# Mutations in a minibinder against a Streptomyces Tat pathway signal sequence domain protein

Target sequence: MTAAAVAAGSVFLWVTRPRPDPGPWPAQAVSVSYGGAVPGADRTGGALRFSLGIRVDAGPPVTVESIRQPSPALGLTAFPNPPVTVKNGSSRTMAIVVAVRDCKTAPRNAGLPFLDVTLRNARAKQDQSFILGDRYARDLARAVADYCERPPRLS

Starting binder, 87 residues: HILIIRMKPTLRKLQRLLARQQRKLERATGSRNREEIREKISQLQIMIRQLTIIIENIEIPLESGEVTPFAVRQAEETLEQIQELIQ

Predicted complex (target, then binder):
């Protein structure tokens, strides 16, 4: 084998080498679930306290870097505070408190069913929107209405 | 990729609805009427942002065949919820 043939073969092997599987994107690996409203929102000045389940189904550990509610009139605090890391095959339960920043600007449709997160694993950092479902939307809308002493938007 | 085929027309519909409400607000009088239009605008903006995020997070892994059935079901549920909200 000439030096040129060895060099060409080495480049071929490096270019065609099996690449390590980087695992799934973080948004593809995480599921969330609404665990329902729980008492105690008023102890922290909130309108709604609820249980959130976070599960990692595949790949490397996922760190939840932030959790947000998309309505600008609402604030969100999570317990434990992000960042929170969840391993493959594991789940984590978090307590979430949603607060009303200003009842005058709080929309009657505050019960949109979305929760926004920032997720990171070894592959990437992604923002993702999760849907928590109709029960969450109704609980949130009722809680905001009760907190602000306004008639609920019935549906 | 039937999900993407369904999601992008829905995003375009949301954008058209938003533009309609914005024009309606420009002509509207009365504080209650204007508040109702602003709430609709805020709702549409949130749905547009959320659907955009979901489309992006599906399109990239789809190109490499990495979309999980779990992620597909979540995106379908989100699309259905948005479609219900704009009916």
């Amino acid at each position: 084998m000439t030096a040129a043939a060895v060099a060409a073969g080495s480049v071929f092997l490096w270019v065609t080498r099996p690449r390590p599987d980087p695992g799934p994107w973080p948004a593809q690996a995480v599921s969330v679930s609404y665990g329902g409203a729980v008492p105690g929102a008023d102890r922290t000045g909130g309108a709604l306290r609820f249980s959130l389940g976070i599960r990692v189904d595949a790949g490397p550990p996922v760190t939840v870097e932030s959790i947000r509610q998309p309505s600008p009139a609402l604030g969100l605090t999570a317990f434990p505070n992000p960042p929170v890391t969840v391993k493959n095959g594991s789940s984590r339960t978090m307590a979430i408190v949603v607060a009303v920043r200003d009842c005058k600007t709080a929309p009657r449709n505050a019960g949109l069913p979305f929760l926004d997160v920032t997720l990171r694993n070894a592959r990437a950092k992604q923002d993702q929107s999760f849907i928590l479902g109709d029960r969450y939307a109704r609980d949130l809308a009722r809680a905001v209405a009760d907190y602000c002493e306004r008639p609920p938007r019935l549906s | 990729h039937i999900l993407i085929i369904r999601m992008k027309p829905t995003l375009r519909k949301l954008q058209r609805l938003l533009a309609r409400q914005q024009r309606k607000l420009e002509r509207a009088t009365g504080s209650r009427n204007r508040e109702e239009i602003r709430e609709k605008i805020s709702q549409l903006q949130i749905m547009i942002r959320q659907l955009t995020i979901i489309i992006e997070n599906i399109e990239i892994p789809l190109e490499s065949g990495e979309v999980t059935p779990f992620a597909v079901r979540q995106a379908e549920e989100t699309l259905e919820q948005i479609q219900e909200l704009i009916q």

The site on this Streptomyces Tat pathway signal sequence domain protein centered on strand residues F114, D116 and Q126 to I131. Target W25, A27 and Q28 flanked one side, and loop residues P70, R108 and L112 the other. The binder met this surface with its second and third helices and their connecting loop. Every structure and binding outcome described here came from computation rather than experiment.

## Round 1: F70I

For predicted binding, F70I was highly beneficial, and it was kept. On the binder's third helix, phenylalanine had rested on target V30 and S31, whereas isoleucine lay against D57. The smaller branched side chain may have seated the helix better, although these contacts hardly explained so large a gain.

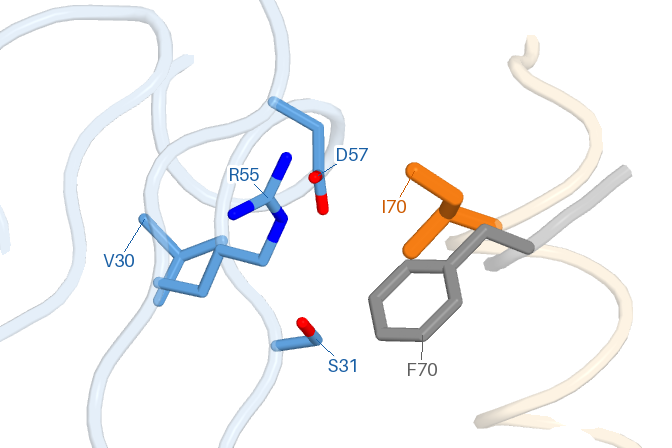
F70I near target V30, S31, R55 and D57, with the old side chain gray, the new one orange and target residues blue. Each close-up shows one of several predicted models, with close polar atoms joined by dashes; the text counts only contacts that most of the models share.

## Round 2: R49W

When R49W was modeled, the complex was severely destabilized, and the mutation was dropped. The arginine, on the second helix, had formed a salt bridge with target D116, while the variant had no reliable placement. A bulky, uncharged ring probably suited this polar spot poorly.

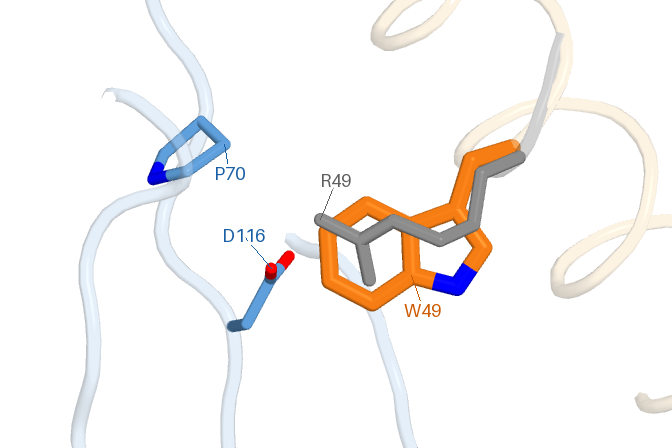
R49W laid onto the earlier pose, beside target P70 and D116.

## Round 3: P61A

P61A boosted predicted binding and was retained. Proline, late in the second helix, had touched target W25 and Q28; alanine touched only Q28. Binder S64 gained a hydrogen bond to W25, while N57 and T68 lost bonds to Q28. Removing proline may have let the end of the helix settle more favorably.

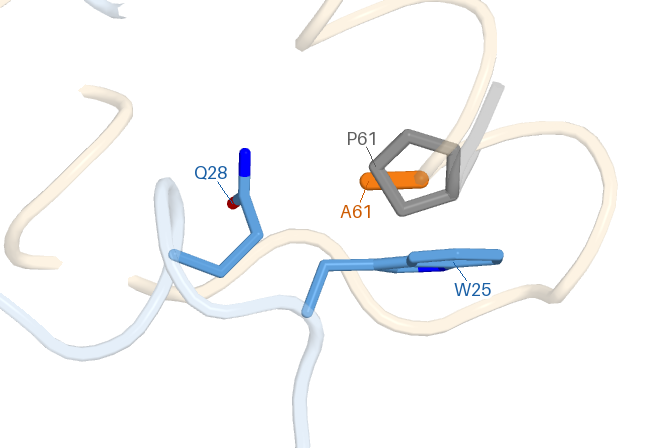
P61A beside target W25 and Q28.

## Round 4: E66W and Q81I

With E66W and Q81I together, predicted engagement was roughly preserved, and neither was adopted. Loop position 66 traded a salt bridge with target R123 for glancing contact with D21. Position 81, on the third helix, lay against target I131 as either residue.

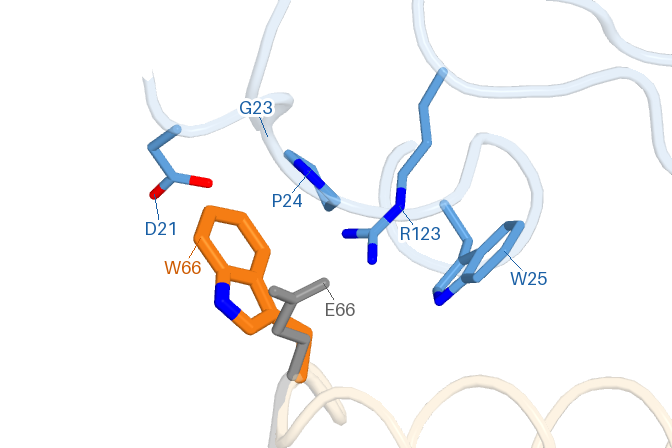
E66W near target D21, W25 and R123.

## Round 5: S64A

S64A ranked alongside the best design so far in predicted binding, so serine stayed. Alanine, at the end of the second helix, lost the hydrogen bond to target W25 and merely grazed W25 and R123. Binder Q43 gained a bond to target N109. The serine hydroxyl appeared dispensable.

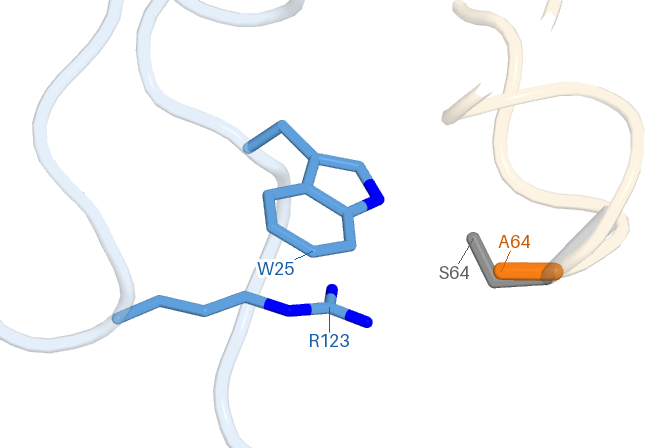
S64A beside target W25 and R123.

## Round 6: A71I

A71I was a predicted regression from the best design so far and was discarded. Both side chains contacted target Q28 from the third helix. Binder Q74 left target S31 and bonded to Q128, while I46 reached target S71. The added bulk may have nudged the helix out of its preferred seat.

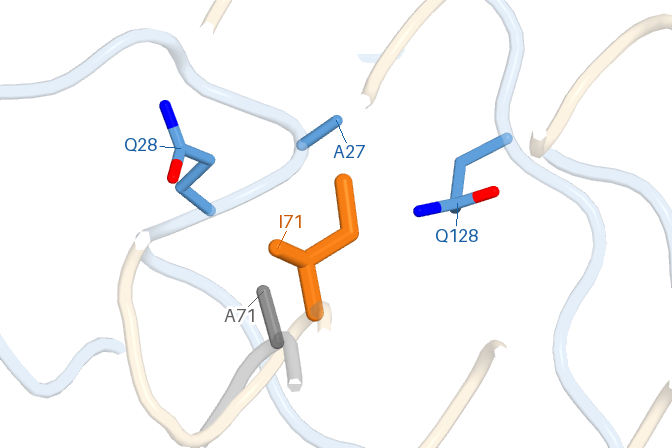
A71I beside target A27, Q28 and Q128.

## Round 7: N57G

For predicted binding, N57G was highly detrimental and was rejected. This second-helix asparagine had rested on target A27 and hydrogen-bonded to the backbone of D127. With glycine, no dependable binding arrangement emerged, plausibly because that polar anchor was gone.

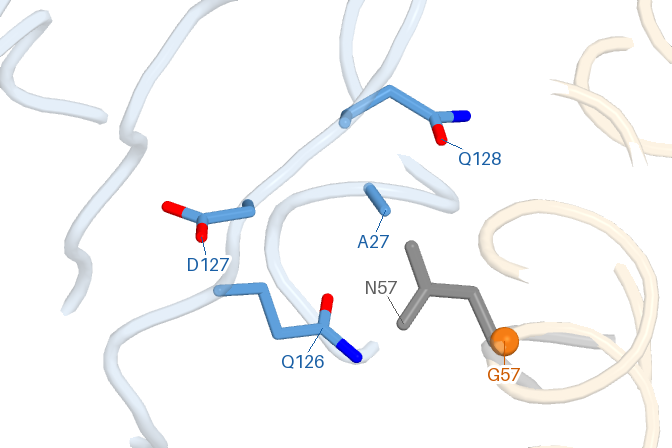
N57G near target A27, Q126, D127 and Q128.

## Round 8: Q43I and Q74N

Modeling Q43I with Q74N stabilized the complex, and both were carried forward. Position 43, on the second helix, only brushed target L112 before and after. Q74 had bonded to the backbone of target V30 and touched S31 and F130. The shorter N74 kept F130 and bonded to the backbone of S129 and I131.

Binder I70 also gained contact with target A29 and V30, and Q81 with P113. The E66 salt bridge disappeared, as did a like-charge approach between binder E84 and target D134. An amide suits exposed strand backbone, but neither mutation was tested alone, so the credit could not be divided.

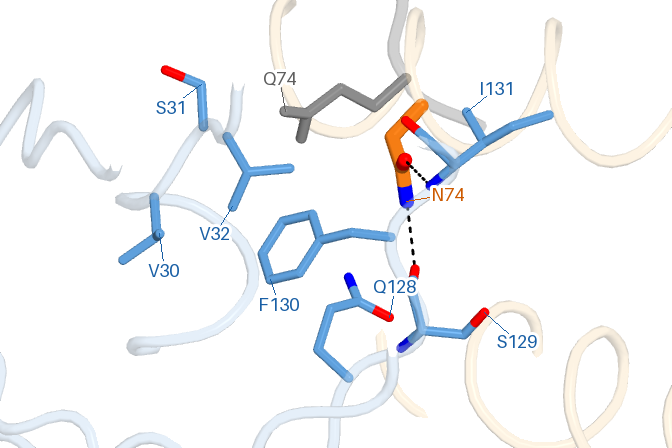
Q74N among target V30, S31, S129, F130 and I131.

## Round 9: N57Y

N57Y sharply reduced predicted binding and was not kept. Asparagine had contacted target A27 and bonded to both the D127 backbone and Q128. The tyrosine variant could not be placed with confidence, suggesting that a large ring could not reproduce the amide's short-range bonds.

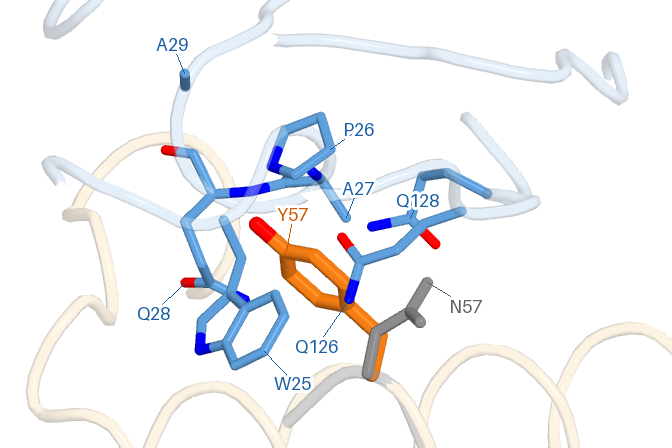
N57Y laid onto the earlier pose, near target W25, A27, Q126 and Q128.

## Round 10: T68E

With T68E, predicted engagement was impaired, so threonine remained. This loop residue had hydrogen-bonded to the backbone and side chain of target Q28. Glutamate touched P24 and Q28 but kept only the bond from its own backbone, and binder E84 again approached target D134. Losing the short hydroxyl side chain probably loosened the loop's hold.

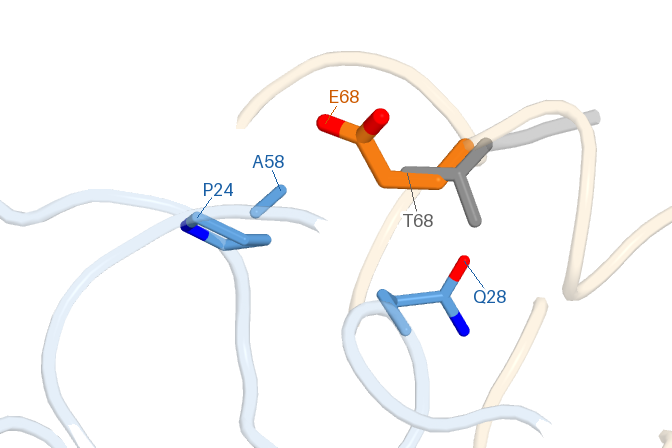
T68E beside target P24 and Q28.

## Round 11: N57M

N57M ranked far below the best design so far in predicted binding and was set aside. Methionine yielded no credible docking arrangement. Though flexible, it lacked an amide for target D127 and Q128, pointing to a need for polar chemistry as well as fit.

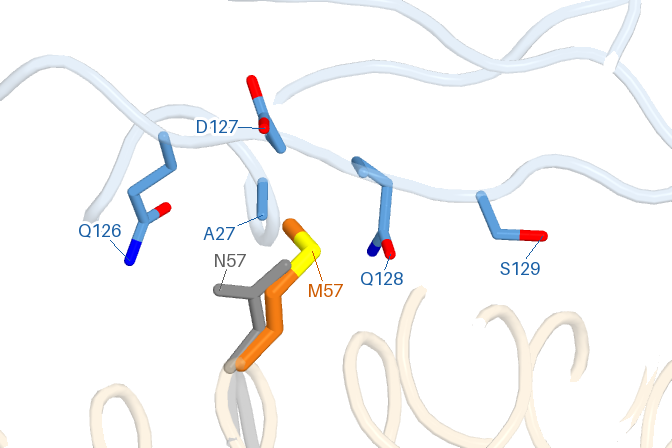
N57M laid onto the earlier pose, near target A27, D127 and Q128.

## Round 12: L85Q

L85Q brought no real predicted change from the best design so far and was not adopted. Both residues only skimmed target L112 from the end of the third helix. A like-charge approach between binder R32 and target R108 vanished without evident benefit.

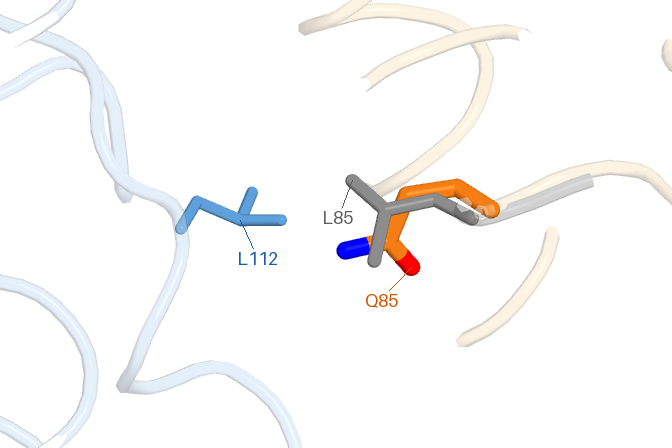
L85Q beside target L112.

## Round 13: Q83R

For predicted binding, Q83R was neutral, and glutamine stayed. Neither residue made lasting target contact from the third helix. Binder E84 approached target D134, R32 left R108, and the R49 salt bridge to D116 was lost. That bridge alone therefore seemed unlikely to explain the R49W result.

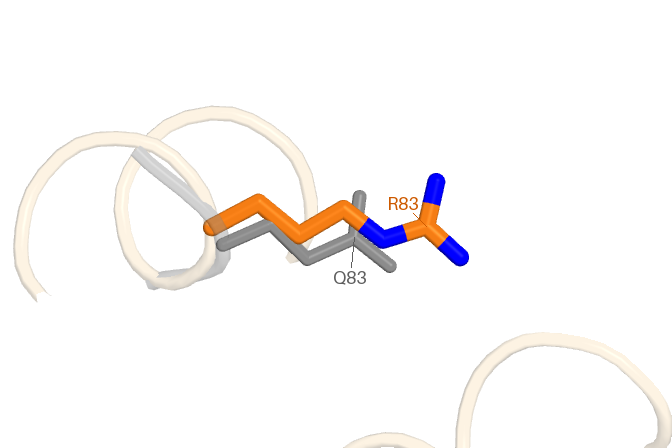
Q83R, with no target residue close enough to be drawn.

## Round 14: E39N and I60Q

When E39N and I60Q were modeled together, the complex was essentially unaffected, and neither was retained. On the second helix, N39 kept contact with target R108 and added a bond to its backbone. Q60 stayed on target W25 and bonded to Q126. Further hydrogen bonds appeared elsewhere, but such exposed bonds may merely have replaced those to water.

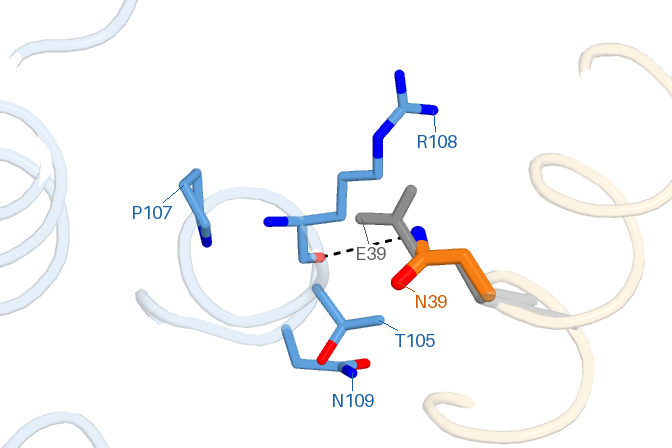
E39N near target T105, P107, R108 and N109.

## Round 15: T68S

T68S left predicted binding about where it was and was not taken up. Serine lost the bond to the side chain of target Q28 but kept the other contacts, including the bond to its backbone. Compared with T68E, this suggested that a small hydroxyl residue sufficed.

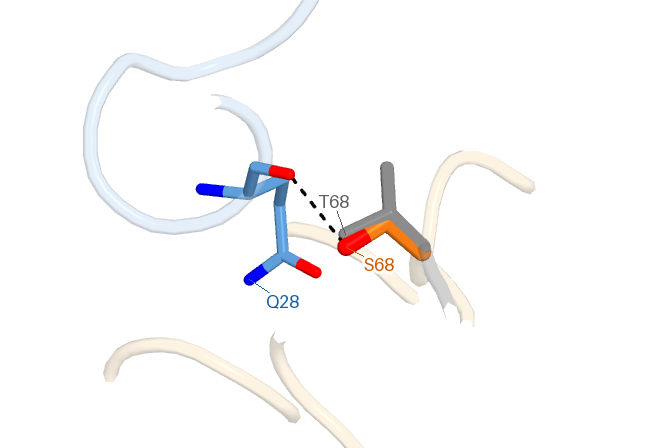
T68S beside target Q28.

## Round 16: Q50E and N57H

With Q50E and N57H, predicted engagement was severely impaired, and both were rejected. On the second helix, Q50 had lain against target F114 and S129 and bonded to D116 and S129, while N57 had held A27, D127 and Q128. The binder moved to a different pose, where neither new residue made sustained contact. Glutamate may have been repelled by D116, but every other N57 replacement had been harmful alone, so Q50E's share remained unknown.

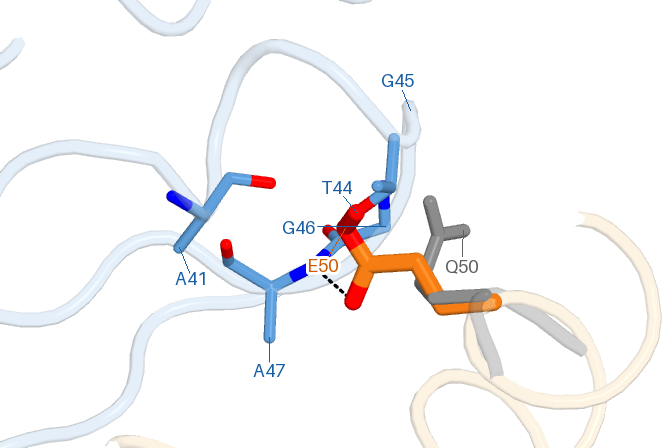
Q50E with the old binder laid onto the new pose, near target A41, T44, G45, G46 and A47.

## The final design and the target's preferences

The best design overall carried Q43I, P61A, F70I and Q74N. It was predicted to bind far better than the start, with a confidently modeled interface.

Final sequence: HILIIRMKPTLRKLQRLLARQQRKLERATGSRNREEIREKISILQIMIRQLTIIIENIEIALESGEVTPIAVRNAEETLEQIQELIQ

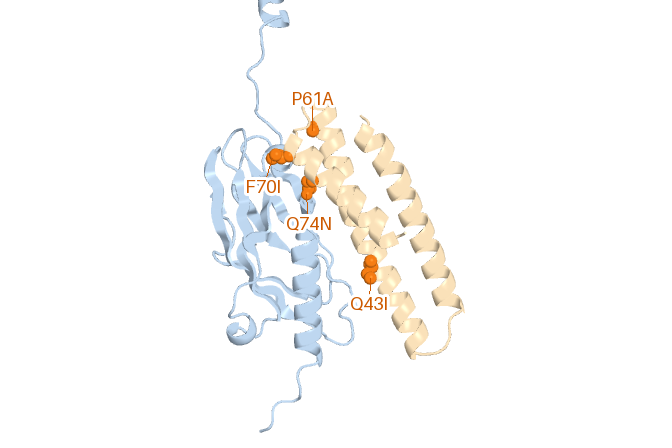
The final complex, with the target pale blue, the binder pale orange and side chains that differ from the start as orange spheres.

The predictions favored a polar center: binder N57 bonding to target D127 and Q128, with Q50 and R49 facing D116. N74 against the backbone of S129 and I131 was favored in combination with I43. Around target Q28, they favored alanine at binder positions 61 and 71 and threonine or serine at 68, with isoleucine over phenylalanine at 70. Binder I46 and I82 supplied nonpolar contact with target L112 and F114, respectively, but were never varied.

The predictions disfavored every replacement tried for N57, tryptophan at 49, isoleucine at 71 and glutamate at 68. Positions 64, 83 and 85 tolerated the changes tried, and extra hydrogen bonds at the rim brought no predicted gain.